Researcher: The target is a bacterial DUF1499 domain-containing protein, with this sequence: MKSYAAILFTFLYAVVFSNCTGTRPTNIGIREGRLADCPSTPNCVASHLSPNDTEHFIQALTYPGSAQDARTKLVGVIQSLPRTNIVTNKEDYIYAEFTSFTFRFVDDVEFYFPAGTKNIQVRSASRLGRSDFGVNRNRIEKIRGLFSN

The starting design is a 92-residue minibinder: MDEIDKRYLKYYKEAKEILEDKSLENQIKKSTKLYKLVFKYKDIDFDKYVDPAHALLIAIDVAAEGMLENGISEKEVKKIIKIALKGAKNAQ

Structure prediction before any mutation:
């Protein structure tokens, strides 16, 4: 490979004519009552993981009333945020894509409502790259704040 | 964790500190600091673990989101990013 300057220039030129959306992963969805685990890269948070996995663990969301009311409220929160696309909206499951401003990196965000609980399990993961600079965690915490109001 | 992973995590922590500085008055300086940070770590061998071009582009869009959240218009954010990218190229 050439120097970093040449790599950066070549890559930025190519990106002007394409975007960094990546391919929708095949592990989206609920399997055996669980969302997918996180990969080893730090650009993923999930609420079903061990709290000792401090890089990937994040607290589930909680709600006081019915799951239906919580799901409706959560859809509204997601729709209030920029560059979102709700892909799936089912009784116990929401899947949304969040797209970045310039280069259109996509993060896949899932919400699962296990029966018999007042918890919403969450997973927020980037398709490409290794570091997300805390974006997936910050997104879930922002949603938590909006959802709890 | 091998030596490259440790250096990449150090880059990550320093980039996060720059991104979390939400002073509106420092948006051009923030973008410039991020690009200088990438060149500070230019000797990391990313072949094993990460695409360094993706890391740079992700950092740019994290900074862009911060600027938008602080009320900078989309037009101005695009302009700031373009200026910062030209500055990083010239710092070679």
């Amino acid at each position: 490979m050439k120097s970093y300057a040449a790599i950066l220039f070549t890559f930025l030129y190519a990106v002007v004519f394409s975007n960094c959306t990546g391919t929708r992963p095949t592990n989206i969805g609920i399997r055996e009552g669980r969302l997918a685990d996180c990969p080893s890269t730090p650009n993923c948070v999930a609420s079903h993981l061990s709290p000792n996995d401090t890089e990937h663990f994040i607290q589930a969301l909680t709600y006081p009333g019915s799951a239906q009311d919580a799901r409706t409220k959560l859809v509204g929160v997601i729709q209030s945020l920029p560059r979102t696309n709700i892909v799936t909206n089912k009784e116990d499951y929401i899947y949304a894509e969040f797209t970045s401003f310039t280069f259109r990196f996509v993060d896949d965000v899932e919400f699962y409502f296990p029966a018999g609980t007042k918890n919403i399990q969450v997973r927020s993961a980037s398709r490409l790259g290794r570091s997300d600079f805390g974006v997936n965690r910050n997104r879930i915490e922002k949603i938590r704040g909006l959802f709890s109001n | 964790m091998d030596e490259i992973d440790k250096r990449y995590l150090k880059y990550y922590k320093e980039a996060k500190e720059i991104l979390e500085d939400k002073s509106l008055e420092n948006q051009i300086k923030k973008s410039t600091k991020l690009y200088k940070l990438v060149f500070k770590y230019k000797d990391i061998d990313f072949d094993k673990y990460v695409d360094p071009a993706h890391a740079l582009l992700i950092a740019i869009d994290v900074a862009a989101e911060g600027m938008l959240e602080n009320g900078i218009s989309e037009k101005e954010v695009k302009k700031i990013i373009k200026i910062a990218l030209k500055g990083a190229k010239n710092a070679q």

How does it sit on the target?

Modeller: All structures and binding outcomes here come from computation, not measurement. The binder's helix 3 runs across a patch rich in phenylalanines. Its L57, I58 and I60 cover the target's F103 and F105, while D61 hydrogen-bonds to the target's S100 and T102 and the backbone of T102 and F103. Binder helices 1 and 3 surround the target's F133, and helices 3 and 4 surround its F101. Helix 4 also reaches the target's N-terminal helix. Salt bridges join the binder's D5, E65 and E69 to the target's R130, R83 and K142, respectively.

Researcher: What does D61E do, in helix 3?

Modeller: It is predicted to bind worse, so the starting design remains the current lead. Aspartate's short side chain holds a carboxylate against the target's S100 to F103 segment. Glutamate keeps the charge but adds a methylene, and the mutant has no reliable pose. The extra length probably spoils the hydrogen-bond geometry.

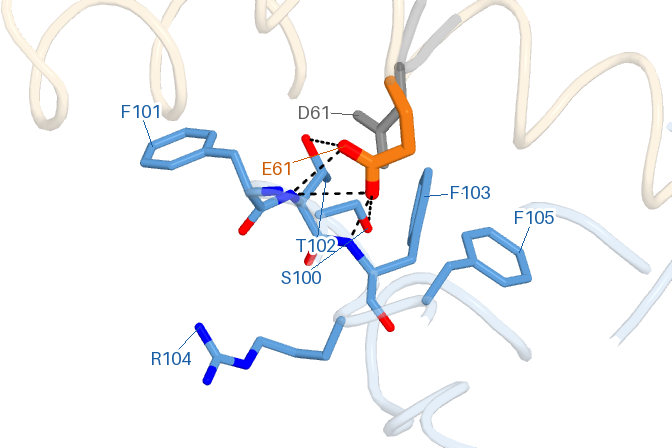
D61E beside the target's S100 to F105, with the old side chain gray, the new one orange and target residues blue. Throughout, dashed lines are the polar contacts of just the one model drawn; the text follows the consensus of the predictions, so the two can differ.

Researcher: And Y12W+I58T, in helices 1 and 3?

Modeller: The calculation disfavors the pair and cannot place the binder with confidence. In the current lead, Y12 lies against the target's S131 and F133, and I58 against its F105, D132 and F133. Tryptophan may crowd that site, or the smaller, polar threonine may cover the rings poorly. Either change could be responsible.

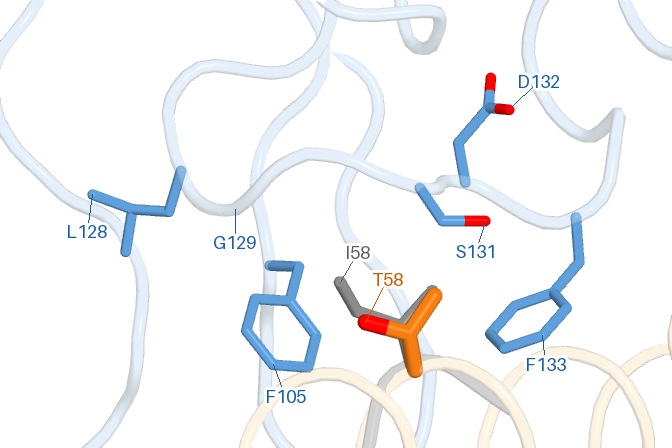
I58T with the target's F105, S131, D132 and F133.

Researcher: How about A59V+G66L, both in helix 3?

Modeller: This mutant is predicted to bind worse, and its placement is uncertain. A59 touches the target's F133, whereas G66 has no consistent partner on the target. Both changes add bulk, which might crowd F133 or disturb the binder's own helices, but their effects cannot be separated.

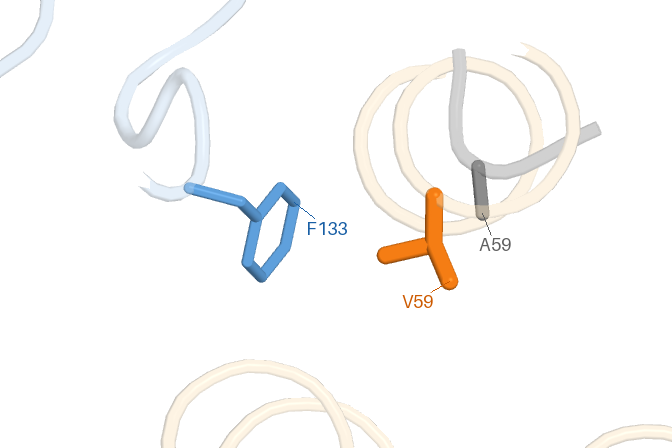
A59V next to the target's F133.

Researcher: What happens with A64M, in the same helix?

Modeller: It is disfavored, with no dependable pose. A64 is among the binder residues surrounding the target's F101. A methyl group leaves room for that ring, and the longer methionine plausibly takes up the space.

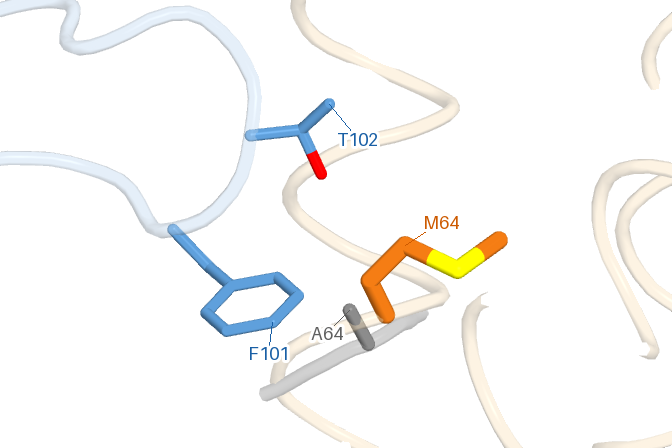
A64M near the target's F101 and T102.

Researcher: What about D61Y?

Modeller: It is predicted to bind far worse. Tyrosine puts a large, neutral ring where a compact carboxylate accepts hydrogen bonds from the target's S100, T102 and nearby backbone. No convincing arrangement emerges, and I infer that the ring neither fits nor replaces those bonds.

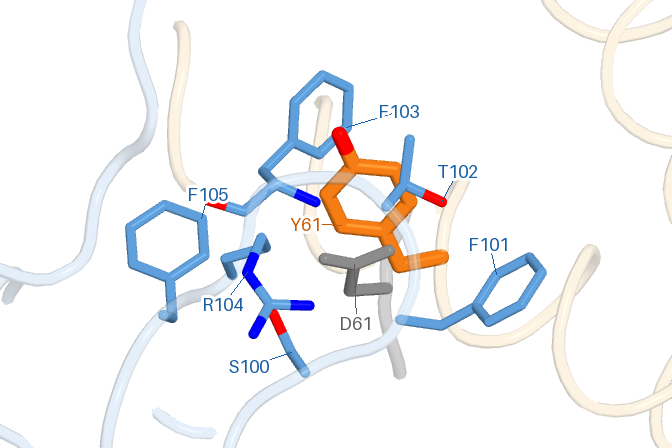
D61Y, overlaid on the earlier design's pose, with the target's S100 to F105.

Researcher: And P52A, early in helix 3?

Modeller: The calculation favors it, and it becomes the current lead. Neither proline nor alanine keeps up a contact with the target, so contacts do not explain the gain. Alanine restores a backbone NH and suits helices, so it may steady the helix that carries much of the interface.

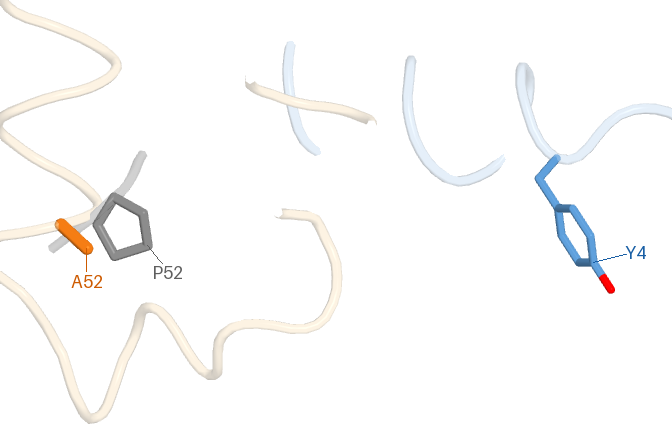
P52A with the target's Y4.

Researcher: With that in place, what does L57E do in helix 3?

Modeller: It is predicted to bind far worse than the current lead. L57 makes nonpolar contacts with the target's V15, F103 and F105. The mutant adopts a different pose, in which E57 hydrogen-bonds to the target's S100, T102 and the backbone of F101 to F103, much as D61 does in the current lead. That site seems to attract a carboxylate, but moving there and giving up the leucine is apparently a poor trade.

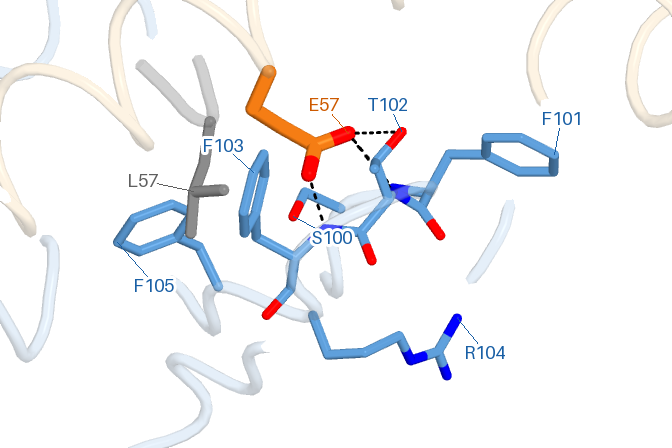
L57E with the target's S100 to F105, the old binder overlaid on the new pose.

Researcher: How does D61A fare?

Modeller: The calculation strongly disfavors it and finds no trustworthy pose. Alanine is too small to crowd anything, but its side chain cannot hydrogen-bond to the target's S100 to F103 segment. Together with glutamate and tyrosine, this suggests the site needs both aspartate's chemistry and its reach.

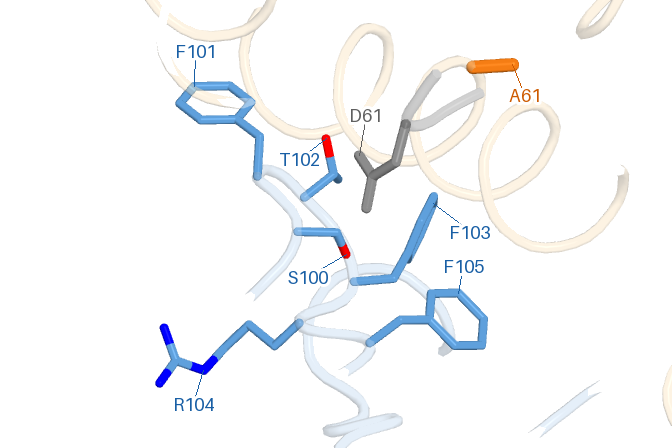
D61A, superimposed on the earlier design's pose, with the target's S100 to F105.

Researcher: What about I58L, in helix 3?

Modeller: This one is predicted to bind better and joins P52A in the current lead. Leucine meets the same target residues as isoleucine, F105, D132 and F133, but the pose shifts. The binder's V62 now reaches the target's F133, I81 reaches its F101, and E74 forms a salt bridge with its R83. Meanwhile L57 loses the target's V15, and K89 loses its F9. Leucine branches farther from the backbone, which may seat it better between the rings.

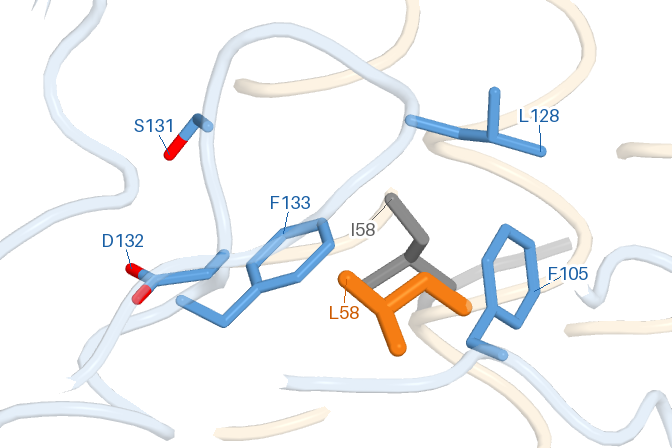
I58L among the target's F105, L128, S131, D132 and F133.

Researcher: And T32V+Y49E, in helix 2 and the loop after it?

Modeller: Predicted binding is about the same, so neither is kept. Neither position engages the target consistently, before or after. Elsewhere, the binder's D5 gains a salt bridge to the target's R130, F46 meets its F11, and L57 regains its V15, all without a clear benefit.

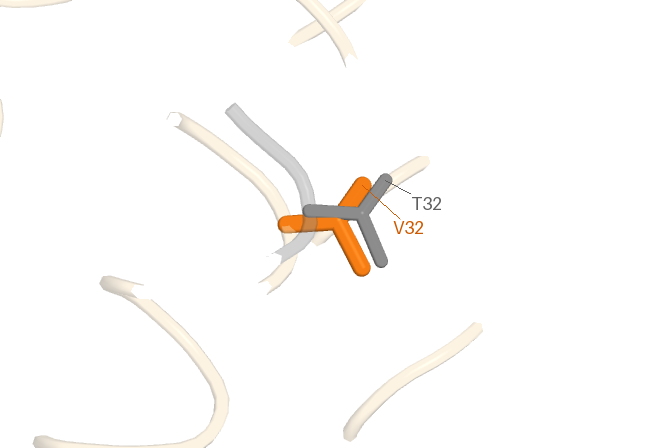
T32V, with no target residue near enough to be drawn.

Researcher: What comes of I4D+D61Q, in helices 1 and 3?

Modeller: The mutant is predicted to bind far worse, and its pose is unresolved. The binder's I4 rests against the target's R130, and an aspartate there could in principle pair with it. Glutamine at 61 is longer than aspartate and uncharged, so it probably disrupts the bonds around the target's T102. That fits the other changes at 61, though I4D may contribute too.

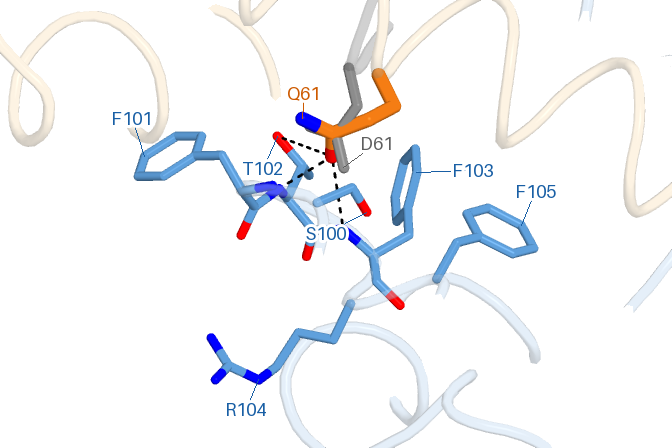
D61Q beside the target's S100 to F105.

Researcher: What about Y11F+V50E, in helices 1 and 3?

Modeller: The pair is favored, and both changes enter the current lead. Neither position has a lasting target contact in either design, yet the pose shifts. The binder's Y12 gains a hydrogen bond to the backbone of the target's F133, and A55 meets that residue's surface. The contacts that V62, E74 and I81 gained with I58L disappear. The effect is presumably indirect, perhaps through how the helices settle together, and neither change can be credited alone.

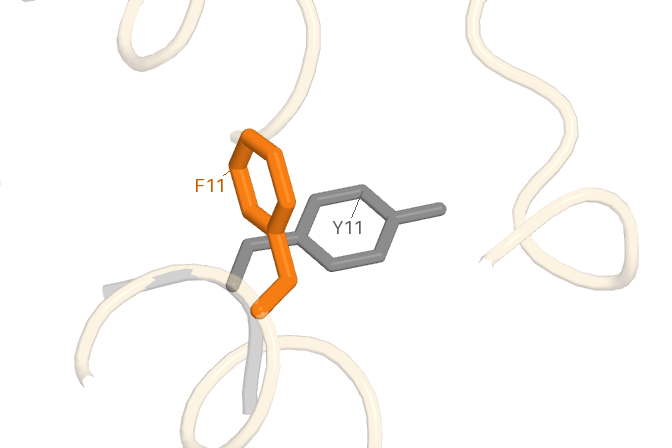
Y11F, with no target residue within drawing range.

Researcher: And Y35W, in helix 2?

Modeller: It is predicted to bind worse, so tyrosine stays. Y35 only grazes the target's F103, while tryptophan makes fuller contact. The binder's V62 also regains the target's F133, but Y12 loses its hydrogen bond to that residue's backbone. The larger ring may nudge the binder out of its better seating.

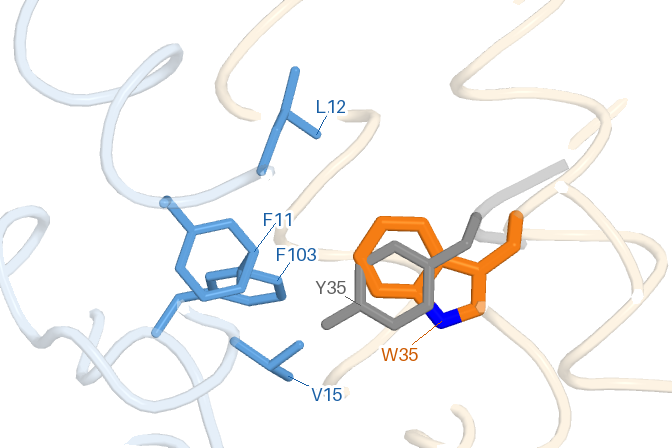
Y35W facing the target's F11, L12, V15 and F103.

Researcher: How does F39L do, in the same helix?

Modeller: The calculation disfavors it. F39 lies against the target's L8, whereas leucine meets the target's F11, and the binder's K42 picks up L8. Across the interface, the target's F133 loses both the hydrogen bond from the binder's Y12 and a contact with K16. The aromatic ring may help hold the whole binder in position.

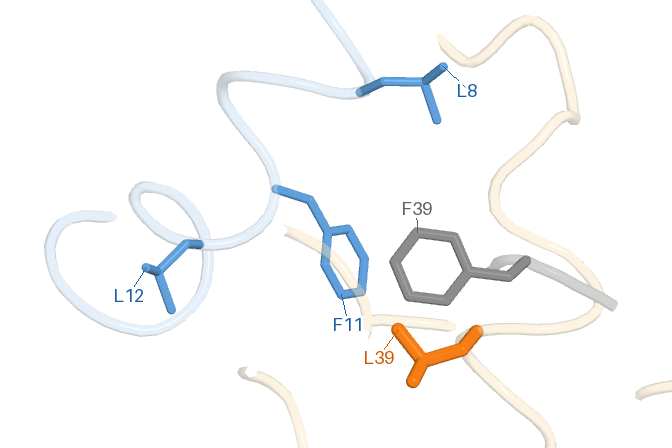
F39L with the target's L8, F11 and L12.

Researcher: And V62L, in helix 3?

Modeller: It is predicted to bind worse and is not kept. V62 just brushes the target's V135, while leucine reaches both V135 and F133. Those added contacts do not explain the decline, though crowding around F133 is possible.

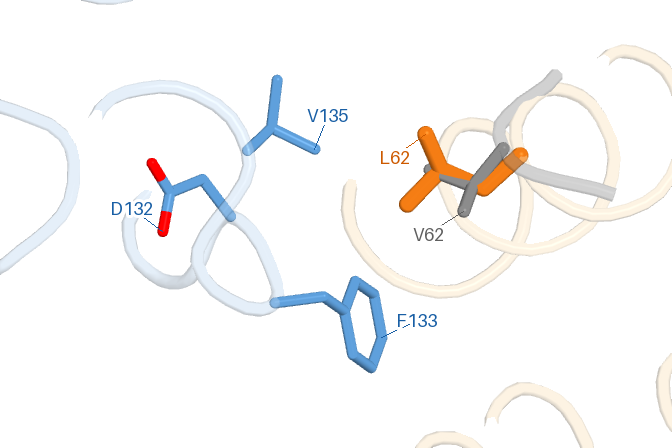
V62L beside the target's D132, F133 and V135.

Researcher: Which design is best overall?

Modeller: The one with Y11F+V50E+P52A+I58L. It is predicted to bind far better than the start, with a confidently modelled interface, although only position 58 among the changed sites contacts the target consistently.

Its sequence is: MDEIDKRYLKFYKEAKEILEDKSLENQIKKSTKLYKLVFKYKDIDFDKYEDAAHALLLAIDVAAEGMLENGISEKEVKKIIKIALKGAKNAQ

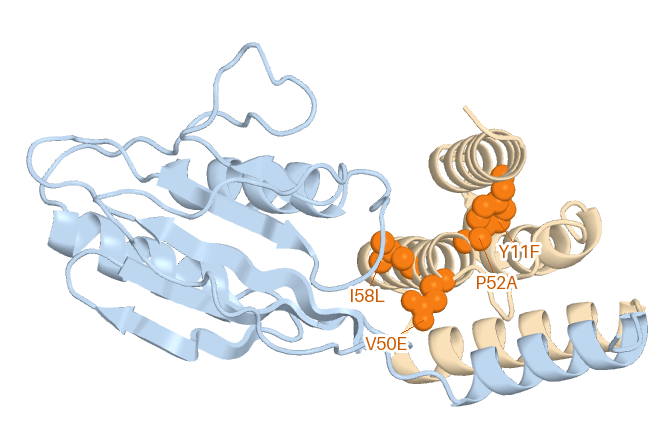
The final complex, with the target pale blue, the binder pale orange and side chains differing from the start as orange spheres.

Researcher: So what does this target want from a binder?

Modeller: The predictions favor an aspartate at 61, bonded to the target's S100, T102 and adjacent backbone, amid nonpolar side chains. Leucines at 57 and 58 cover the target's F103, F105 and F133. Y12, A15, L19 and A59 help enclose F133, while a small residue at 64 leaves room for F101 beside L68 and V77. F39 and L85 meet the target's N-terminal helix, and acidic residues at 5, 65 and 69 pair with its basic ones, though those salt bridges are not tested directly.

Away from the contacts, the calculation prefers alanine to proline at 52, and F11 with E50 as a pair. It disfavors every tested replacement of D61, a negative charge at 57, leucine at 39, and larger side chains at 35, 62 and 64, even where they add contact.